# Mutating a minibinder against an Fe-S oxidoreductase

The target was an Fe-S oxidoreductase from Thermoproteaceae.

Target sequence: MSNVFKDLKYVEVSFKCTLCGLCCVNTRMELLPEDIERIEQLGYSLNYFAEFDEEYGVWRLKNINGHCVFFDEASKKCRIYENRPVGCRLYPLNYDDDYGVVVDKYCPQWGTVPVSEVKRLRPIVELFVRRIRETDEYVRVKRAGIRIHLRIH

Starting binder, 65 residues: QPEYEIRIVLLNKKTALFVFKYTGDGTPIVVVQQIENVEGLTLEELIEKAIESFKEVKKYFEKLQ

Co-folded model of the target and the binder:
Amino acid sequence: MSNVFKDLKYVEVSFKCTLCGLCCVNTRMELLPEDIERIEQLGYSLNYFAEFDEEYGVWRLKNINGHCVFFDEASKKCRIYENRPVGCRLYPLNYDDDYGVVVDKYCPQWGTVPVSEVKRLRPIVELFVRRIRETDEYVRVKRAGIRIHLRIH
Amino acid sequence: QPEYEIRIVLLNKKTALFVFKYTGDGTPIVVVQQIENVEGLTLEELIEKAIESFKEVKKYFEKLQ
């Protein structure tokens, strides 16, 4: 049952986002199955907006010329802002395998995220990660990945 | 007393990750900063960059105190 994940699309981080577009530069944003379905219902084909990361076993947003495929160069805005992937809604909160839930200082407004908001959203970020890691494709790749050399960026 | 931790992680020859961790009364708060173009930097230069960045991050952590 995926009902616990259904409400993730409504998540919101209370901070002073200036819509600068930096989070759309060279995005590595992981997509939930629910994100993919929602974006396809807007009329986009999967291969237009996503690529499968075989090293990590996840679908990620595509970039075109160094920016997210949905970044509108003219307006500097996301074309699907109201339907953004959950990970984009959680940004600048993110997750690291070694350090857990983190705040990404790359966002110029990172410091306007109240620490109480980080604590409040921690279980939501963890739920997002759990959903990604429960997919069949993630599990399959991680089993195969025992046989595959890690690529370091 | 709160505990501050700074880690410098070399992700590859060109990229480092600064990890700033505050452990107060429970679950830590972690801020990360990815640094590009580090290939020519000495360890001392990386430490100096991390300490400079930590000035901002420390102020953020102090809002818990």

Every structure and outcome here came from computational prediction, not from an assay.

## The first strand and a loop

Trial 1 combined V9F and T27E, which were flagged for a predicted gain in affinity. On the binder's first strand, Val9 had only grazed target Tyr99, whereas the larger Phe9 packed against it. In a binder loop, Glu27 kept threonine's contact with target Arg122 and added a salt bridge. Either the aromatic packing or the charge pairing could have helped. The mutant became the template, the design on which further mutations were made.

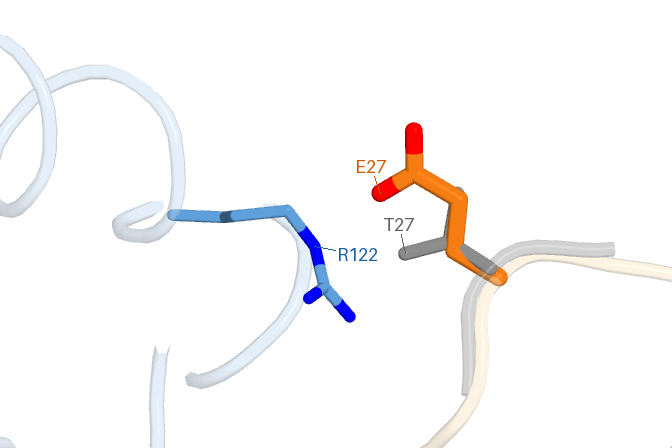
T27E beside target Arg122, with the old side chain gray, the new one orange and target residues blue. The close-ups each come from a single predicted structure, whose polar contacts are dashed; the text follows the consensus of the predictions, so the two can differ.

Trial 2 introduced R7Y and L10I; if tested, this mutant would be expected to come out ahead of the template. Binder Arg7 had hardly reached target Tyr99, but Tyr7 lay against Tyr99, Arg147 and His149 and hydrogen-bonded to the histidine. Ile10 packed on target Ile146 and paired with its backbone, where leucine had made no steady contact. Binder residues 3 to 5 also gained bonds to the target, suggesting that the first strand had zipped along the target's C-terminal strand. Both mutations were kept.

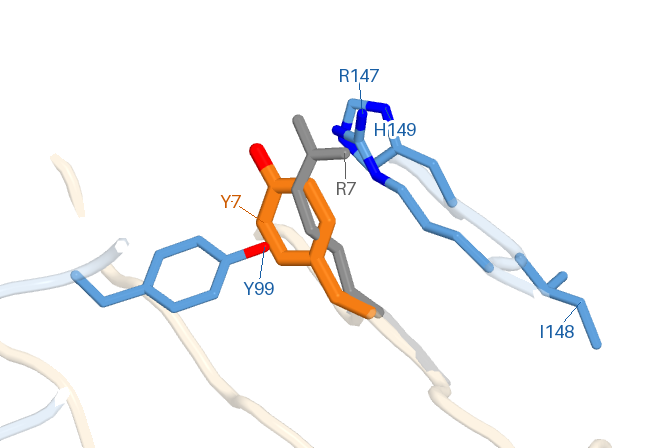
R7Y with target Tyr99, Arg147, Ile148 and His149, the old binder laid onto the new pose.

## The third strand and its surroundings

For V30P with L64N, in trial 3, predicted binding was essentially unchanged. Pro30, on the binder's third strand, preserved valine's packing on target Tyr99 and Val102. It also kept the backbone bond to target Val103, presumably through its carbonyl, since proline has no amide hydrogen. Asn64, in the binder's helix, still touched target Val115. Some contacts with target Arg122 were lost while others formed near the target's C-terminus. The template stayed.

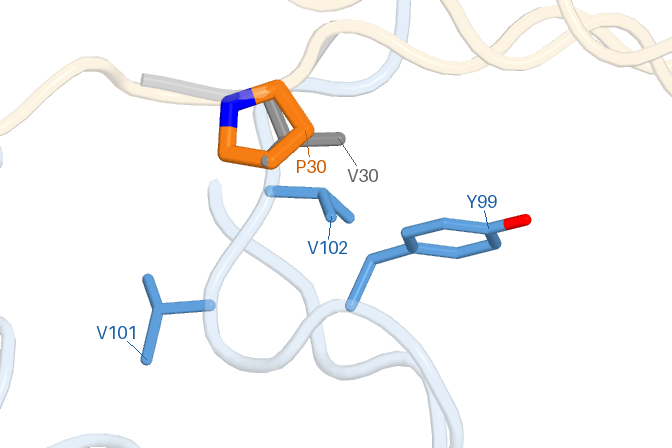
V30P with target Tyr99, Val101 and Val102.

The I8K and V19Y mutant of trial 4 was predicted to bind less avidly than the template. Binder Ile8 had packed on target Ile148 and paired with its backbone; Lys8 did neither, and bonds from binder residues 3 to 5 disappeared too. On the second strand, Tyr19 kept valine's contact with target Tyr99 and added a hydrogen bond to Asp96. That apparently could not offset a loosened first strand, and the pair was discarded.

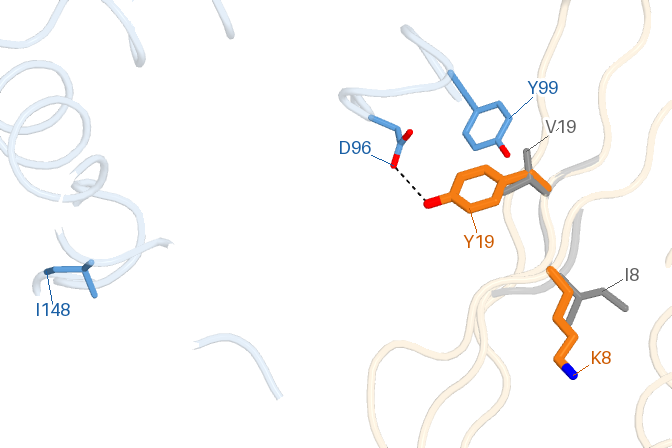
V19Y and I8K with target Asp96, Tyr99 and Ile148.

Put simply, V30W and Y60L in trial 5 made the modelled binder stick far less tightly. In the helix, Tyr60 had covered target Trp110, Gly111 and Val115 and hydrogen-bonded to the backbone of Val113. Leu60, shorter and without a hydroxyl, reached only Trp110. Trp30 gained a bond to the backbone of target Tyr99, but binder Tyr7 lost its packing on that residue. Both the shrunken helix contact and crowding by tryptophan were plausible causes. Neither mutation was retained.

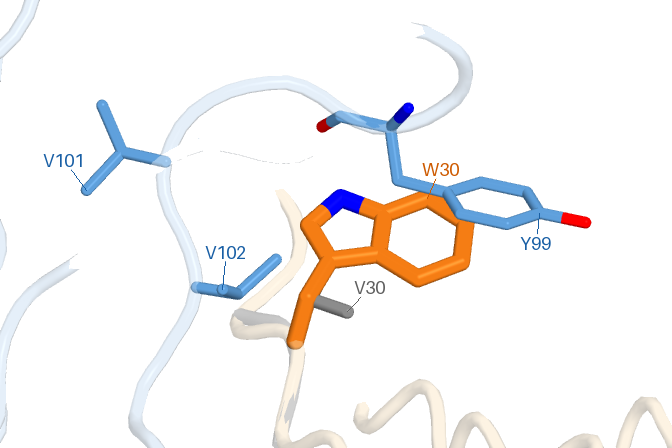
V30W with target Tyr99, Val101 and Val102.

Trial 6 paired E5V with V31F, and the prediction was that they greatly weakened binding. Val5 still touched target His149 but could not hydrogen-bond to it as glutamate had, and binder Tyr7 lost its bond there as well. Phe31 added target Val103 to valine's contacts with Lys105 and Trp110. The lost polar bonds may have mattered, or the ring may have been too bulky; the contacts did not settle which. The template was unaltered.

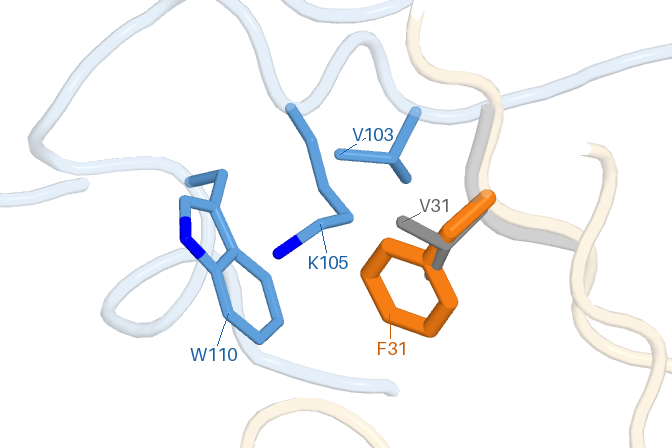
V31F with target Val103, Lys105 and Trp110.

In trial 7, V30I and V32I were flagged as probably neutral for predicted affinity. Each added one carbon to a β-branched side chain on the binder's third strand. Both isoleucines kept the valines' packing on target Val102 and their backbone bonds, to Val103 from position 30 and to Val103 and Lys105 from position 32. The extra carbons found no new partners, and the pair was not adopted.

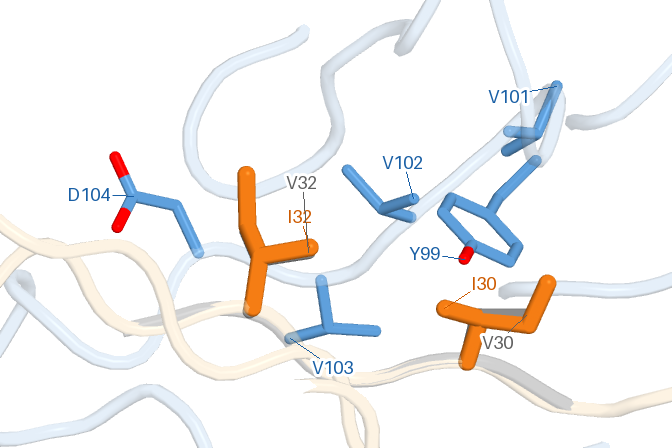
V32I and V30I with target Tyr99 and Val101 through Asp104.

## Along the first strand

Trial 8 made Y7S and F9D, a mutant that would be expected to fall far behind the template if tested. Between them, the two binder rings had covered target Tyr99, Arg143, Arg147 and His149. Ser7 scarcely reached Tyr99, and Asp9 offered only a hydrogen bond to it. The binder shifted, losing bonds from residues 3 to 5. Small polar groups seemed unable to replace broad aromatic surfaces here, and both mutations were dropped.

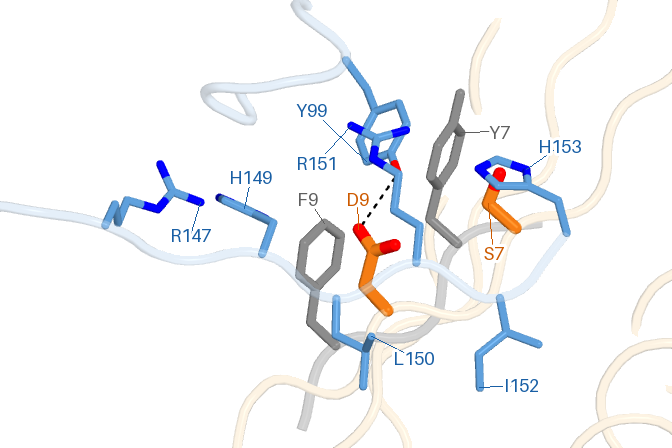
F9D and Y7S with target Tyr99, Arg147 and His149 through His153.

For E5D with Y7E, in trial 9, computed binding was much weaker. Asp5 had no steady contact, whereas Glu5 had bonded to target His149. Glu7 packed on and hydrogen-bonded to target Tyr99 but gave up tyrosine's contacts with Arg147 and His149. Hydrophobic packing on target Ile148 and Ile152 was also lost, suggesting that the disturbance spread beyond the mutated sites. The template stood.

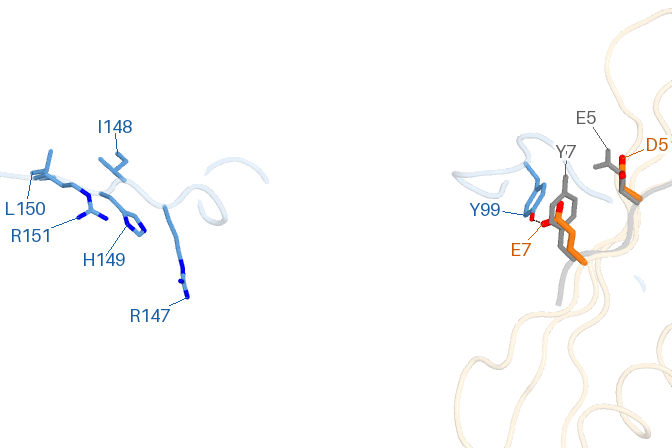
Y7E and E5D with target Tyr99 and Arg147 through Arg151.

The I8D and E56M mutant of trial 10 was expected to bind less avidly. Asp8 lost isoleucine's packing and backbone pairing with target Ile148 and met Tyr99 instead, as the binder moved. In the helix, Met56 touched target Lys105 but could not form glutamate's salt bridge to it. As with lysine earlier, a charge at binder position 8 probably suited its hydrophobic partner poorly. Neither mutation was carried forward.

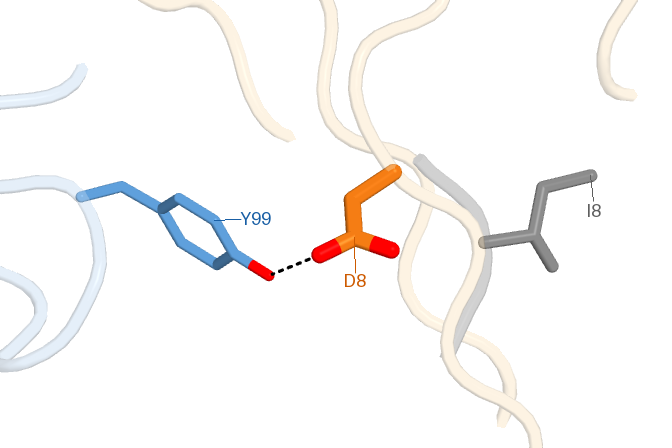
I8D with target Tyr99, the old binder laid onto the new pose.

In short, L11H and E56Y in trial 11 made the binder stick far less tightly in the prediction. In the template, Leu11 packed on target Arg143, while Glu56 formed its salt bridge with Lys105 and touched Trp110. The mutant could not be placed reliably on the target, so there were no new contacts to explain the result. It was set aside.

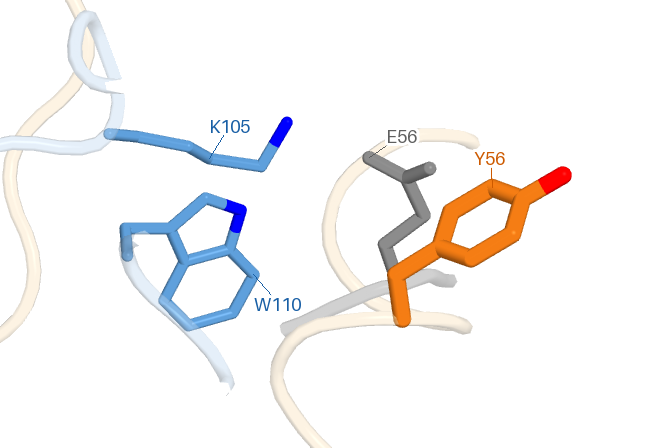
E56Y with target Lys105 and Trp110.

Trial 12 joined L11R to I29M, and these were predicted to weaken binding sharply. Arg11 lost leucine's contact with target Arg143 and merely brushed Ile152, while binder residues 3 to 5 again lost bonds. Repulsion between the two arginines was one possible cause, though histidine's earlier result hinted at a broader preference for a nonpolar residue. Met29, on the third strand, added target Val118 to isoleucine's contact with Val115. The pair was rejected.

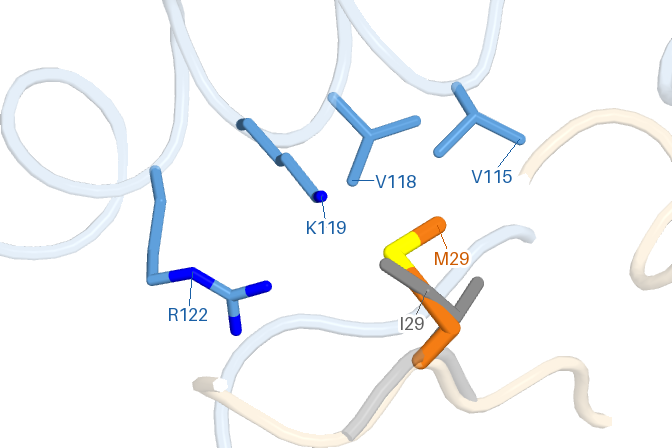
I29M with target Val115, Val118, Lys119 and Arg122.

## The two paired strands

In trial 13, E5D and V31K were flagged for a large predicted loss of affinity. No dependable binding arrangement emerged, so any explanation rested on the template. There, Glu5 bonded to target His149 and Val31 packed against target Lys105 and Trp110. Lys31 would have put a positive charge in that nonpolar contact, next to another lysine. The template was kept.

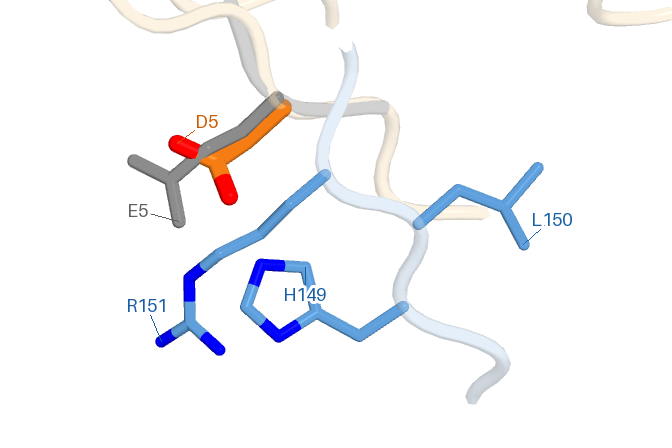
E5D with target His149, Leu150 and Arg151, the variant laid onto the earlier design's pose.

Trial 14 combined E5D with V32A; if tested, the mutant would be expected to outperform the template. Asp5 kept glutamate's hydrogen bond to target His149 and added a salt bridge to Arg151, although binder Tyr7 lost its own bond to the histidine. Ala32 preserved valine's packing on target Val102 and its backbone pairing. Aspartate was thus acceptable at position 5, suggesting that Y7E and V31K had driven the losses in trials 9 and 13. This mutant became the template.

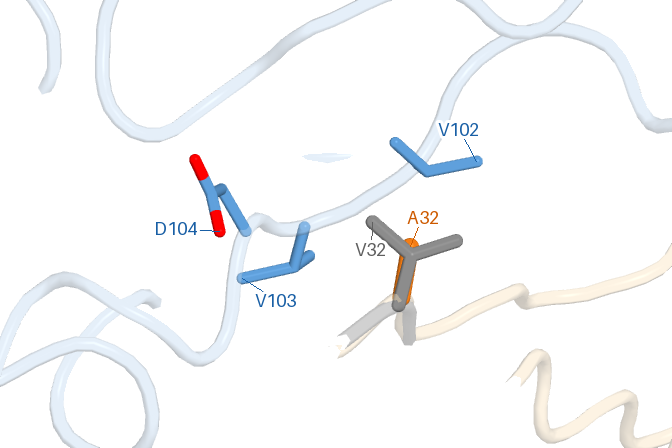
V32A with target Val102, Val103 and Asp104.

## Where the helix meets the strands

For I8Y with L43S, in trial 15, predicted binding was weakened. Binder Ile8 and the helix residue Leu43 had both packed on target Ile148. Tyr8 still touched it but lost the backbone pairing, and the small Ser43 made no steady contact. All three replacements of Ile8 had now lost that pairing, suggesting that isoleucine's shape mattered as well as its hydrophobicity. The mutations were not kept.

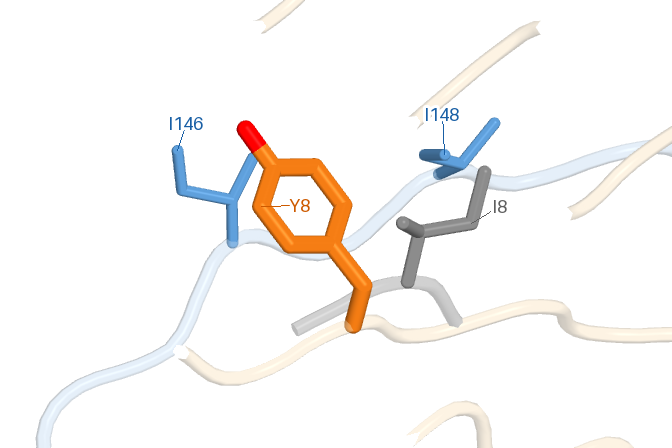
I8Y with target Ile146 and Ile148.

The V30Y and F54I mutant of trial 16 was predicted to bind much less avidly. Tyr30 retained valine's contacts with target Tyr99, Val102 and Val103, and Ile54 in the helix still met target Ile152, so the contacts did not explain the drop. Position 30 had tolerated proline and isoleucine, while both large aromatics accompanied heavy losses, which hinted at a size limit. The template remained.

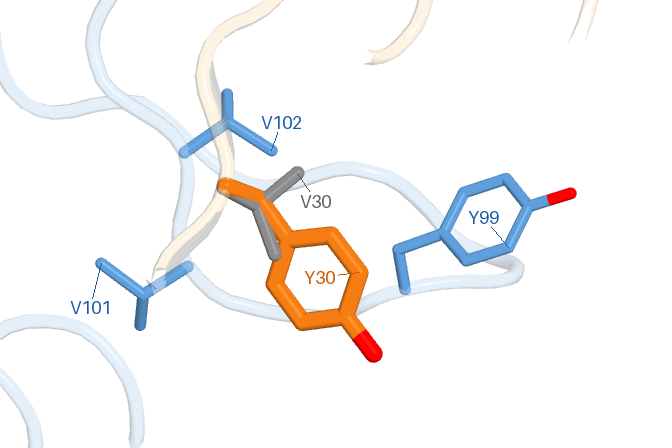
V30Y with target Tyr99, Val101 and Val102.

Put plainly, Y4M and L43H in trial 17 made the modelled binder stick more tightly. Met4 kept the backbone bond to target Ile152 but lost tyrosine's packing there. His43 touched both Ile146 and Ile148 of the target, where leucine had reached only Ile148. Binder Ser53 also gained a hydrogen bond to target Lys105. Together with the serine result, this suggested that position 43 needed reach more than strict hydrophobicity. Both mutations entered the template.

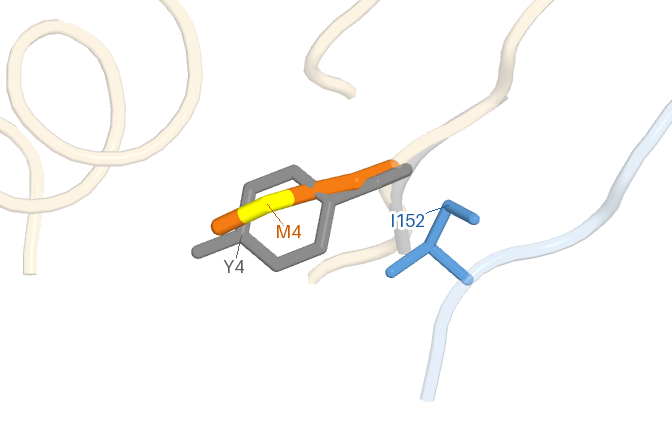
Y4M with target Ile152.

Trial 18 made I51L and L64N, which were predicted to leave binding about the same. Both helix contacts faded, with Leu51 only skimming target Leu150 and Asn64 only skimming target Val115. These contacts therefore appeared to contribute little, in agreement with trial 3 for position 64. The template did not change.

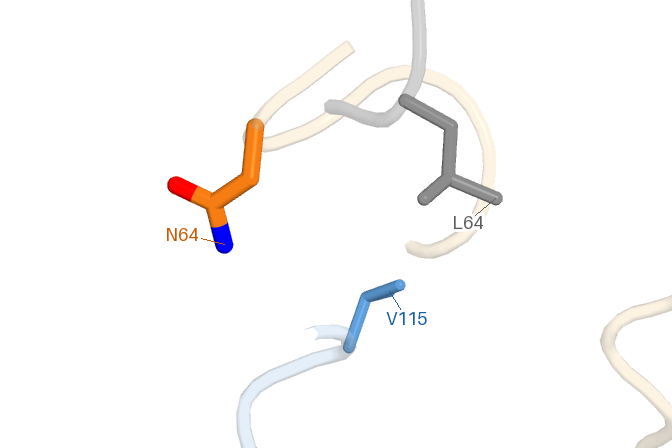
L64N with target Val115, the old binder laid onto the new pose.

In trial 19, I6F and K63E were flagged for a predicted loss of affinity. Phe6 kept isoleucine's backbone pairing with target Leu150 and its packing on Leu150 and Ile152, but binder Ile51 lost contact with Leu150. Glu63 gave up lysine's faint touch on target Gly111. The ring may have disturbed neighbouring packing, though such small contact changes explained little. Neither mutation was adopted.

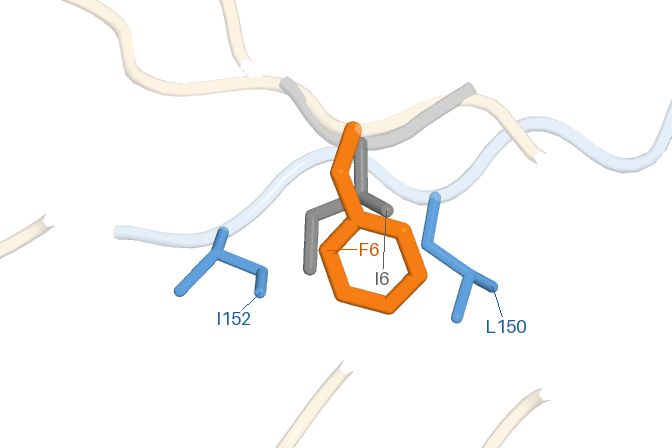
I6F with target Leu150 and Ile152.

## The complete interface

The best design was the trial 17 mutant, carrying Y4M, E5D, R7Y, V9F, L10I, T27E, V32A and L43H. It was predicted to bind far better than the starting design, with a confidently modelled interface.

Final binder: QPEMDIYIFILNKKTALFVFKYTGDGEPIVVAQQIENVEGLTHEELIEKAIESFKEVKKYFEKLQ

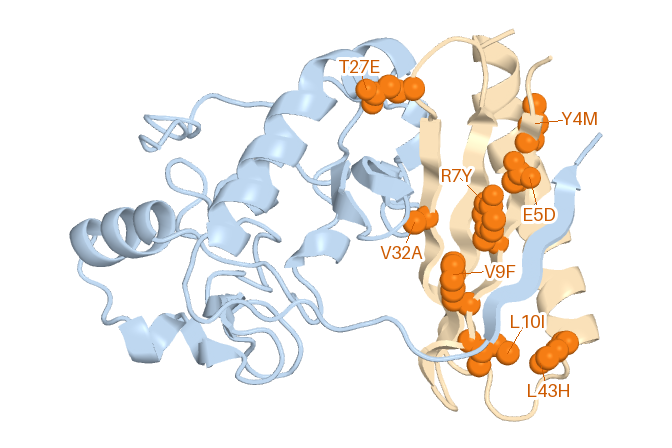
The final complex, with the target pale blue, the binder pale orange and side chains that differ from the start as orange spheres.

## What this target wants

The predictions favored a binder that paired with two target strands. Binder positions 4, 6, 8 and 10 bonded to the backbones of target Ile152, Leu150, Ile148 and Ile146, with isoleucines preferred at 6, 8 and 10. The intervening side chains did best as aromatics at 7 and 9, over target Tyr99 and Arg147, and an acid at 5, near His149 and Arg151. Binder positions 30 and 32 paired with target Val103 and Lys105 and suited compact nonpolar residues.

Around these strands, the predictions favored binder Val31 and Tyr60 against target Trp110, Leu11 against Arg143, an acid at 27 facing Arg122, and a side chain at 43 long enough to reach Ile148. Binder positions 51 and 64 appeared more forgiving.

Mutations came in pairs, so individual preferences remained inferences. The predictions argued against charges at binder positions 8, 11 and 31, large rings at 6, 8, 30 and 31, replacing Glu56, and removing the aromatics at 7, 9, 54 and 60.